# Side-chain changes in a minibinder against a sponge lipid transfer protein

The target was putative phosphatidylglycerol/phosphatidylinositol transfer protein 2 from Dysidea avara, possibly a single domain of it, and the binder was an 86-residue minibinder.

Target sequence: MLIAVKYSNTVWLTVLFTVISANPLMKNPEIEAQCHHSSCGTSSDKIQNVTVSYAPDPPQANKNVTIHFMGTLTEPIDKGELNAQFFFATRLVKNETYDLCTLLPDVNHTCPVSPGPFGFTIVTHVPPSYKIPPGRYAGMVNATDANQNVLFCLTGYCIVYL

Starting binder sequence: MLSDEEIEKFKKILKKLIKIAKKGKIDDKVKKELKSAFKNMNEEEIEELLFYAKEEVMKQVDDEEEAEKIAKYIYKSIGEVVEENQ

Modelled complex:
């Protein structure tokens, strides 16, 4: 089910930036960028085989983007946190922590989440190009359970050109 | 790391740049002020100023189409000053 849910701009901008697929030429009439993302997790993560994709890919300034998250949950999720960090150049711009179980209902999951295939789809709005200054962007999204076990960890890096 | 004084000096220059961009003119005096402001800054510090440039445009300009034009002018002006200082 595609859910058009509008989360806080901070949360989904950080997720979007952190998990944008690497593309040598990000074709957008208003911006040009090169982006890369990767897992910062381990084989002990409770969500394995994590993939993230975008439609459109690459995302386009001042347009909606659909983000698909998929993976396999190996143990139940009863409680947890999602931490999102966002950097521009060397400045930490955002460092936010969210209650995971408060976020999950917006994507049709309810804690406790049962093991097995795990995925969700979100639709968010990419800011207009004047809100995306040229420069180096970095981000991290790290989800943990109540015992600080890692569910998944993603990092991202973008260079935005004039 | 940028000091509060450096940031405030840059914001004063930004307010001038936004005013000029609304009129569609280029002012060499403002470019000189940018060069002076960047004199002792490295690339990372100048990149941080682009974030403040974005923030200032968002504060000063309500119309999105106008804000986009002004921001592009400011980002380009900063890039030109950086290139000239090399």
């Amino acid at each position: 089910m595609l859910i058009a849910v509008k989360y806080s701009n901070t949360v989904w901008l950080t997720v979007l930036f952190t998990v944008i697929s690497a593309n040598p030429l990000m074709k957008n009439p208003e911006i040009e960028a090169q982006c890369h993302h990767s897992s910062c997790g381990t084989s002990s993560d409770k969500i394995q085989n994590v993939t993230v994709s975008y439609a459109p890919d690459p995302p386009q300034a001042n347009k909606n983007v659909t983000i698909h998250f998929m993976g396999t949950l190996t143990e139940p999720i009863d409680k947890g946190e999602l931490n999102a960090q966002f950097f521009f150049a060397t400045r930490l711009v955002k460092n936010e922590t969210y209650d995971l179980c408060t976020l999950l209902p917006d994507v049709n999951h309810t804690c406790p989440v049962s093991p097995g295939p795990f995925g969700f789809t979100i639709v968010t709005h990419v800011p207009p190009s004047y809100k995306i200054p040229p420069g180096r962007y970095a981000g991290m999204v790290n989800a943990t359970d109540a015992n600080q076990n890692v569910l998944f960890c993603l990092t991202g890096y973008c260079i935005v050109y004039l | 790391m940028l000091s509060d004084e450096e940031i405030e000096k840059f914001k004063k220059i930004l307010k001038k740049l936004i005013k000029i961009a609304k009129k569609g003119k280029i002012d060499d005096k403002v470019k000189k002020e940018l060069k002076s402001a960047f004199k002792n800054m490295n690339e990372e510090e100048i990149e941080e100023l682009l974030f403040y440039a974005k923030e200032e445009v968002m504060k000063q300009v309500d119309d999105e189409e106008e804000a986009e034009k002004i921001a592009k002018y400011i980002y380009k002006s900063i890039g030109e000053v950086v290139e000239e200082n090399q």

The target's site combined strand residues F86, F88, R91, V93, G135, R136 and Y137, loop residues A89, T90, P128, P133, P134 and L162, and a short helix of S129, Y130 and K131. Binder helix 3 lay across the strands and loops, while helix 4 gathered around target Y130.

All structures and effects on binding are computed estimates that no experiment has tested. Each mutant was built from, and compared with, the best design so far, called the reference.

## F to W at position 51

Placed in the starting design, F to W at position 51 was predicted to favor binding. The phenylalanine, on helix 3, had rested against target F88 and V93. Tryptophan kept both and also reached F86 and P133, so its larger ring probably covered this hydrophobic patch more fully. A close approach between like charges, binder E68 and target E30, also disappeared. This mutant became the reference.

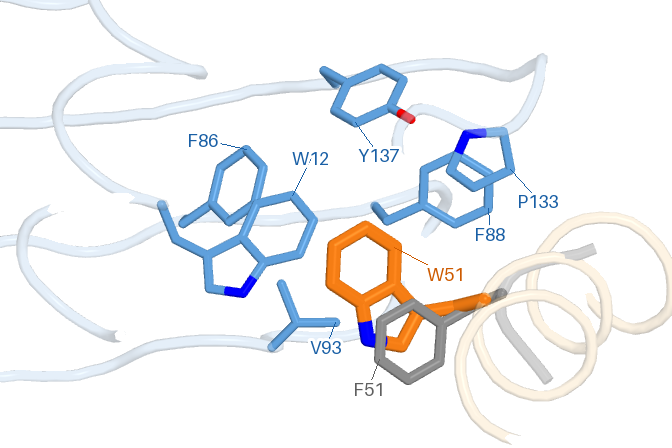
F to W at position 51, with the old side chain gray, the new one orange, and target residues including F86, F88, V93 and P133 blue. Here and below, any dashes link polar atoms that lie close in one sampled model; the text follows the consensus of the predictions, so the two can differ.

## G to R at position 79

The predicted outcome of G to R at position 79 was a complex of about the same stability. Glycine, on helix 4, had no lasting contact with the target, whereas arginine reached target L162. The gain may have been offset by losses elsewhere: binder E44's salt bridge to R136, L50's contact with F88 and E64's with Y130. The reference kept glycine.

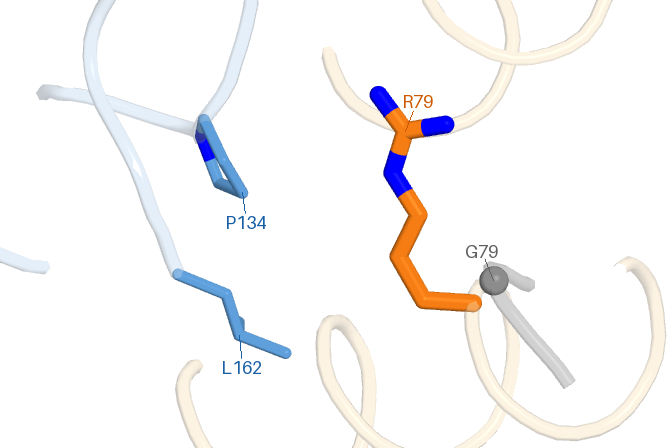
G to R at position 79, with target P134 and L162.

## E to I at position 48

With E to I at position 48, binding was expected to be on par with the reference's. Glutamate had lain against target R91. Isoleucine did too and added A89, while binder D4 formed a salt bridge with R91. A nonpolar side chain can rest along arginine's hydrocarbon stem, which may explain the tolerance. The change was not kept.

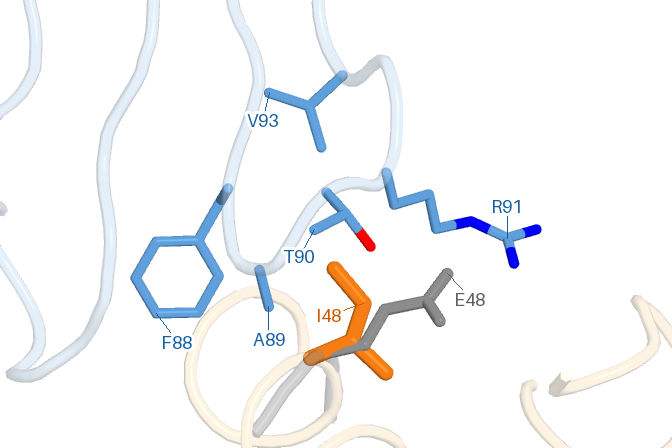
E to I at position 48, with target A89, T90 and R91.

## M to E at position 58

M to E at position 58 seemed inconsequential for predicted binding. Both side chains leaned on target K131 from helix 3. Although glutamate brought an opposite charge to the lysine, no salt bridge appeared, and methionine stayed.

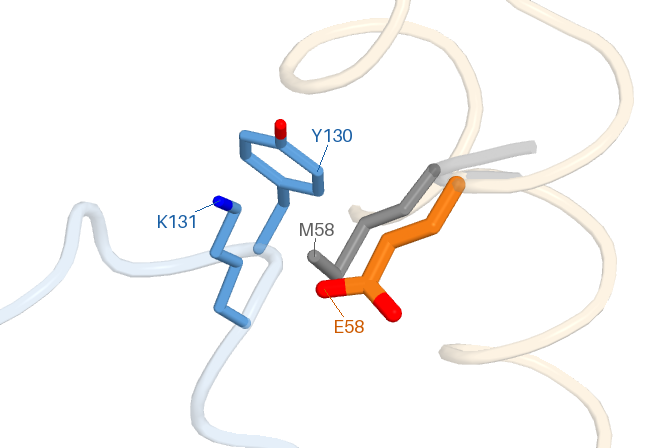
M to E at position 58, with target Y130 and K131.

## E to I at position 47

E to I at position 47 left the modeled stability roughly unchanged. This helix 3 glutamate had touched target F88, A89, G135 and R136, forming a salt bridge with R136 and a hydrogen bond to its backbone. Isoleucine retained only F88 and met target P24 and L25 instead, while binder E44 also lost its bridge to R136. New nonpolar contacts may have compensated, but the change was not adopted.

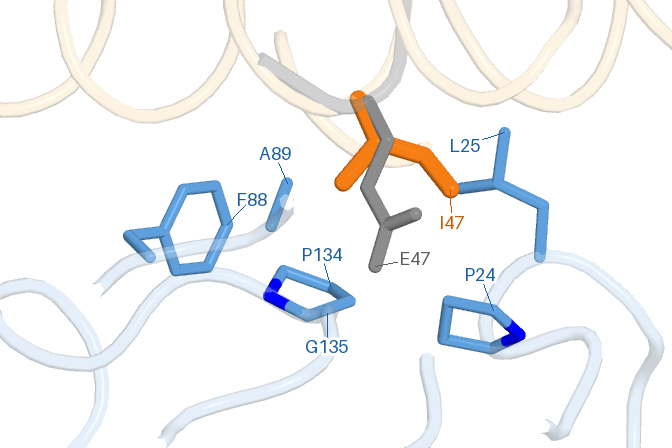
E to I at position 47, with the old binder overlaid on the new pose and target P24, L25, F88 and A89.

## L to N at position 50

For the mutant with L to N at position 50, binding was expected to be stronger than the reference's. Leucine, on helix 3, had made nonpolar contact with target F88 and P134. Asparagine stayed against F88 and hydrogen-bonded to the backbone of P134. Its amide can donate to a backbone carbonyl, which leucine's side chain cannot, and that probably explained the gain. The new reference carried W51 and N50.

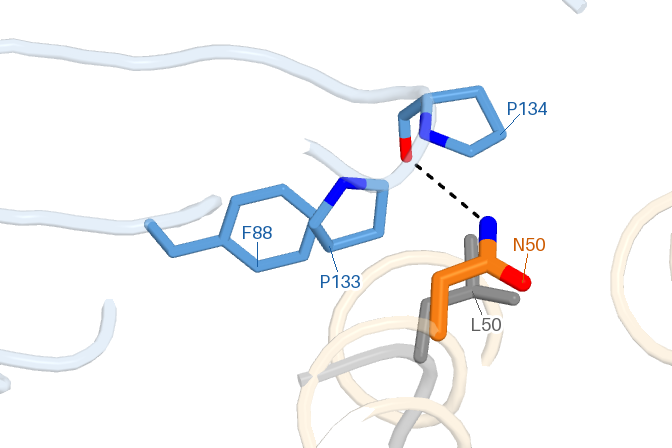
L to N at position 50, with target F88, P133 and P134.

## E to L at position 44

E to L at position 44 appeared to make little difference to predicted binding. Glutamate had touched target T90 and formed a salt bridge with R136. Leucine lay against both, and neighboring binder E43 took over the bridge, plausibly covering the loss. The reference retained E44.

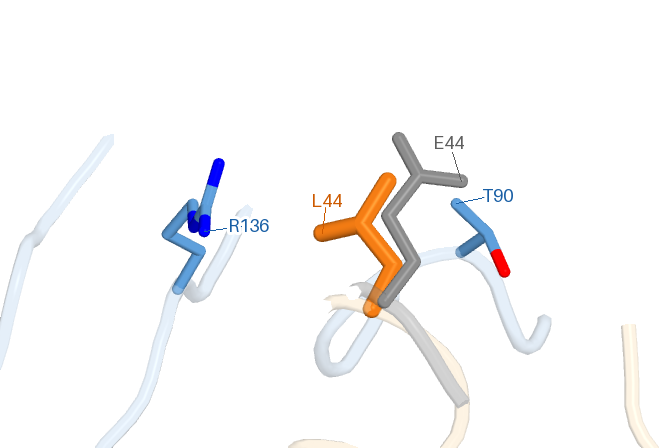
E to L at position 44, with target T90 and R136.

## F to A at position 10 and E to V at position 64

Together, F to A at position 10 and E to V at position 64 were predicted to destabilize the complex. Position 10, on helix 1, had no steady target contact with either residue. On helix 4, E64 had touched and hydrogen-bonded to target Y130, which valine only grazed. Binder N50 lost F88 and Y52 lost its contact and hydrogen bond with R91, although M58 gained Y130 and Y75 gained L162.

Valine may have been too short, or removing the phenylalanine may have loosened the binder's own fold. The two effects could not be separated, and both changes were dropped.

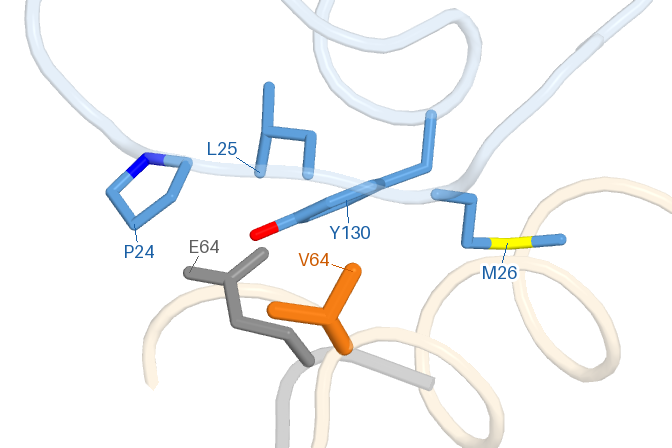
E to V at position 64, with the old binder overlaid on the new pose and target P24, L25, M26 and Y130.

## E to Q at position 47

With E to Q at position 47, expected binding matched the reference's. Neutral glutamine kept the contact with target G135 and the hydrogen bond to the R136 backbone, but gave up the salt bridge and other packing. Binder E44 also lost its bridge, while E48 gained a hydrogen bond to T90. Charge at 47 therefore seemed dispensable, though glutamate remained.

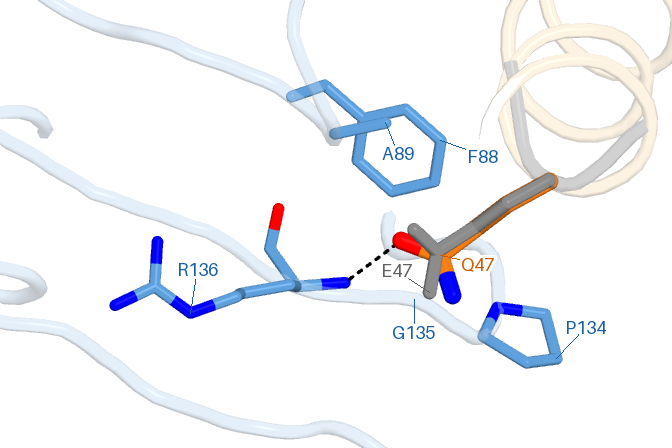
E to Q at position 47, with target F88, G135 and R136.

## Y to T at position 75

Y to T at position 75 was predicted to be strongly unfavorable to binding. From helix 4, tyrosine had lain against target Y130, P133 and P134 and hydrogen-bonded to the Y130 backbone. The mutant could not be placed on the target with confidence, so its contacts were unknown. Threonine also has a hydroxyl, but presumably lacked the reach and the flat ring that suits proline surfaces. Y75 was retained.

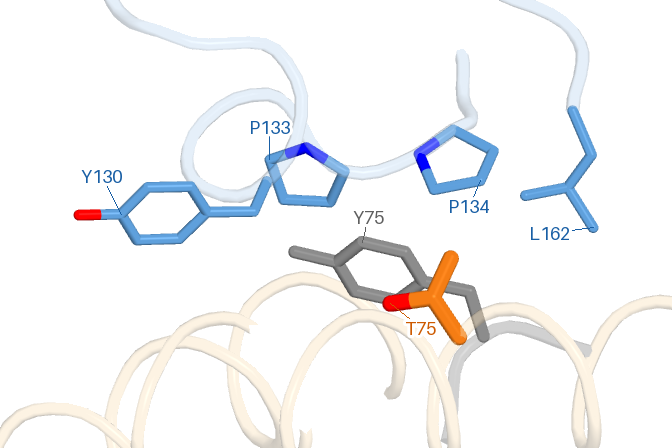
Y to T at position 75, with target Y130, P133 and P134.

## E to D at position 47

The computed outcome of E to D at position 47 was a less stable complex. Aspartate preserved the salt bridge and backbone hydrogen bond to target R136, but packed only against F88 and G135. Binder E48 also lost contact with R91, and N50 with F88. Holding the same polar bonds with a shorter side chain may have pulled its neighbors out of place. The change was discarded.

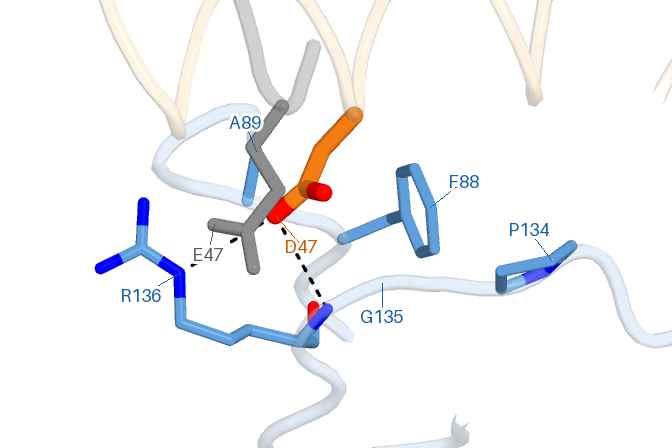
E to D at position 47, with target F88, A89, G135 and R136.

## E to L at position 64

For E to L at position 64, binding was expected to be level with the reference's. Leucine gave up the hydrogen bond to target Y130 but lay against both Y130 and P128. Binder V57 and M58 also met Y130, and W51 reached target W12. Added packing apparently balanced the lost bond, unlike in the earlier valine double mutant. E64 stayed.

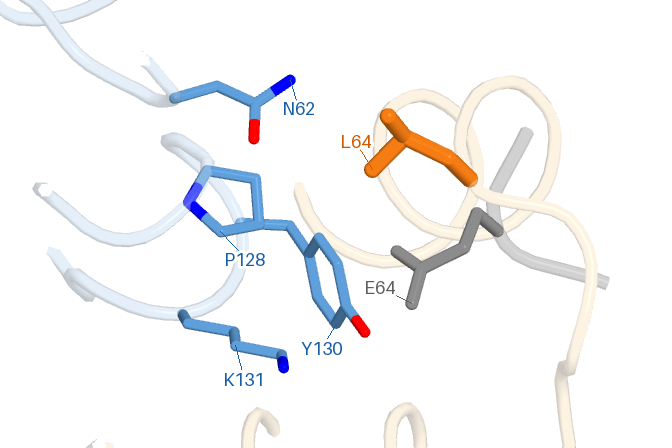
E to L at position 64, with target P128, Y130 and K131.

## E to M at position 47

E to M at position 47 seemed neutral for modeled binding. Methionine reproduced glutamate's packing on target F88, A89, G135 and R136 with neither polar bond. Those bonds may have added little overall, since polar groups must shed water to form them. The reference was unchanged.

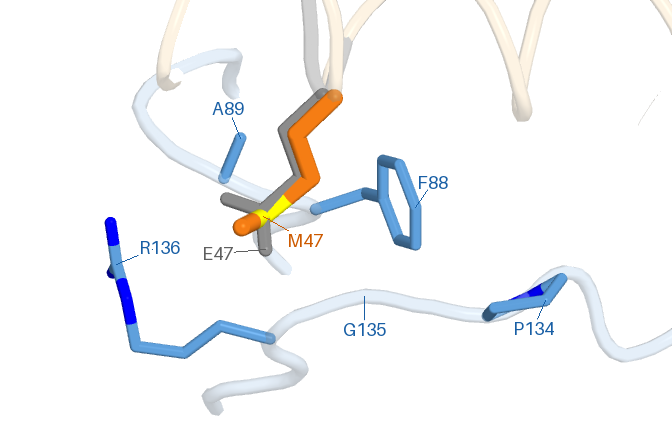
E to M at position 47, with target F88, A89, G135 and R136.

## E to L at position 43 and E to D at position 68

Combined, E to L at position 43 and E to D at position 68 were predicted to stabilize the complex. Position 43, on helix 3, had no persistent target contact before or after. On helix 4, aspartate touched target Y130 as glutamate had, and binder K72 newly joined it there.

The shorter acid may have made room for the lysine, or leucine may have steadied its helix. Neither change was tried alone, so neither could take the credit. Both entered the reference.

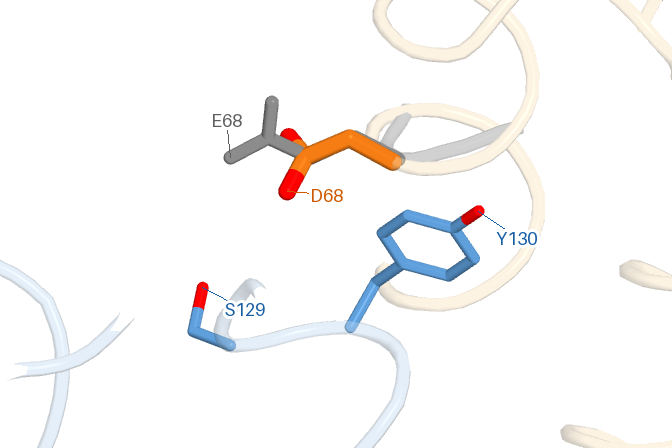
E to D at position 68, with target S129 and Y130.

## G to R at position 79 in the updated reference

With G to R at position 79, binding was now expected to be far weaker than the reference's. Glycine still had no steady target contact, and the arginine mutant yielded no reliable binding pose, so contacts could not explain the result. The same change had been neutral before N50, L43 and D68 arrived, suggesting that its effect depended on the surrounding sequence. Glycine was kept.

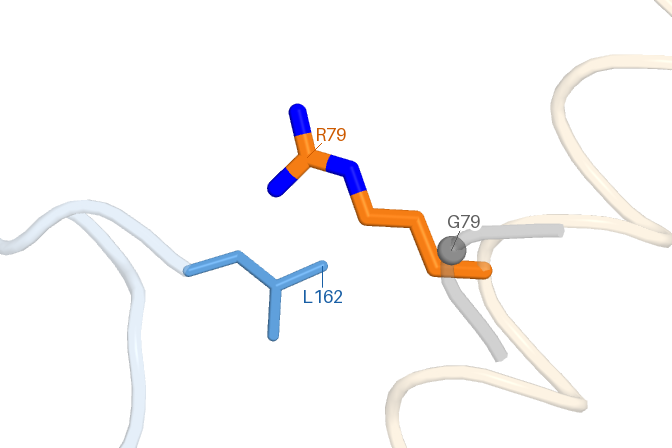
G to R at position 79, with the mutant overlaid on the earlier design's pose and target L162.

## The resulting design

The best design carried F to W at position 51, L to N at position 50, E to L at position 43 and E to D at position 68. It was predicted to bind far better than the starting design, with a confidently modeled interface.

Final binder sequence: MLSDEEIEKFKKILKKLIKIAKKGKIDDKVKKELKSAFKNMNLEEIEELNWYAKEEVMKQVDDEEEADKIAKYIYKSIGEVVEENQ

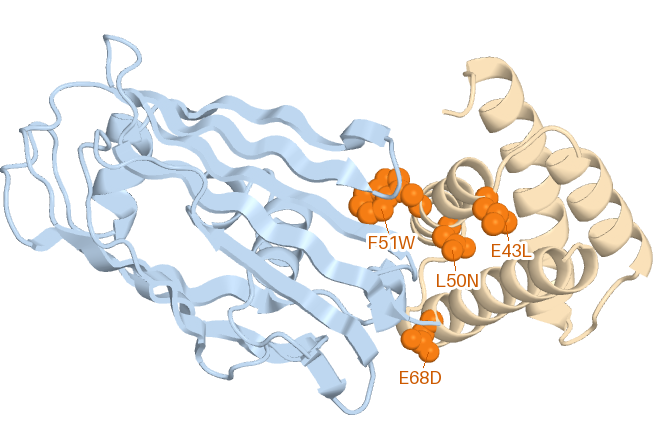
The whole final complex, with the target pale blue, the binder pale orange, and side chains differing from the start as orange spheres.

## What this target wants from a binder

The predictions favored a large aromatic at binder position 51, covering target F86, F88, V93 and P133, and asparagine at 50, bonding to the P134 backbone. They favored tyrosine at 75 against target Y130, P133 and P134, with binder E64, A67, D68, A71 and K72 completing the surroundings of Y130. L43 and D68 were supported only as a pair.

Binder E44, E47, E48 and Y52 engaged target R91 and R136, but the acids were individually replaceable: leucine served at 44, isoleucine at 48, and glutamine, methionine or isoleucine at 47. Glutamate at 58 and leucine at 64 were likewise tolerated without predicted gain.

The predictions argued against threonine at 75, aspartate at 47, alanine at 10 combined with valine at 64, and arginine at 79 in the final sequence.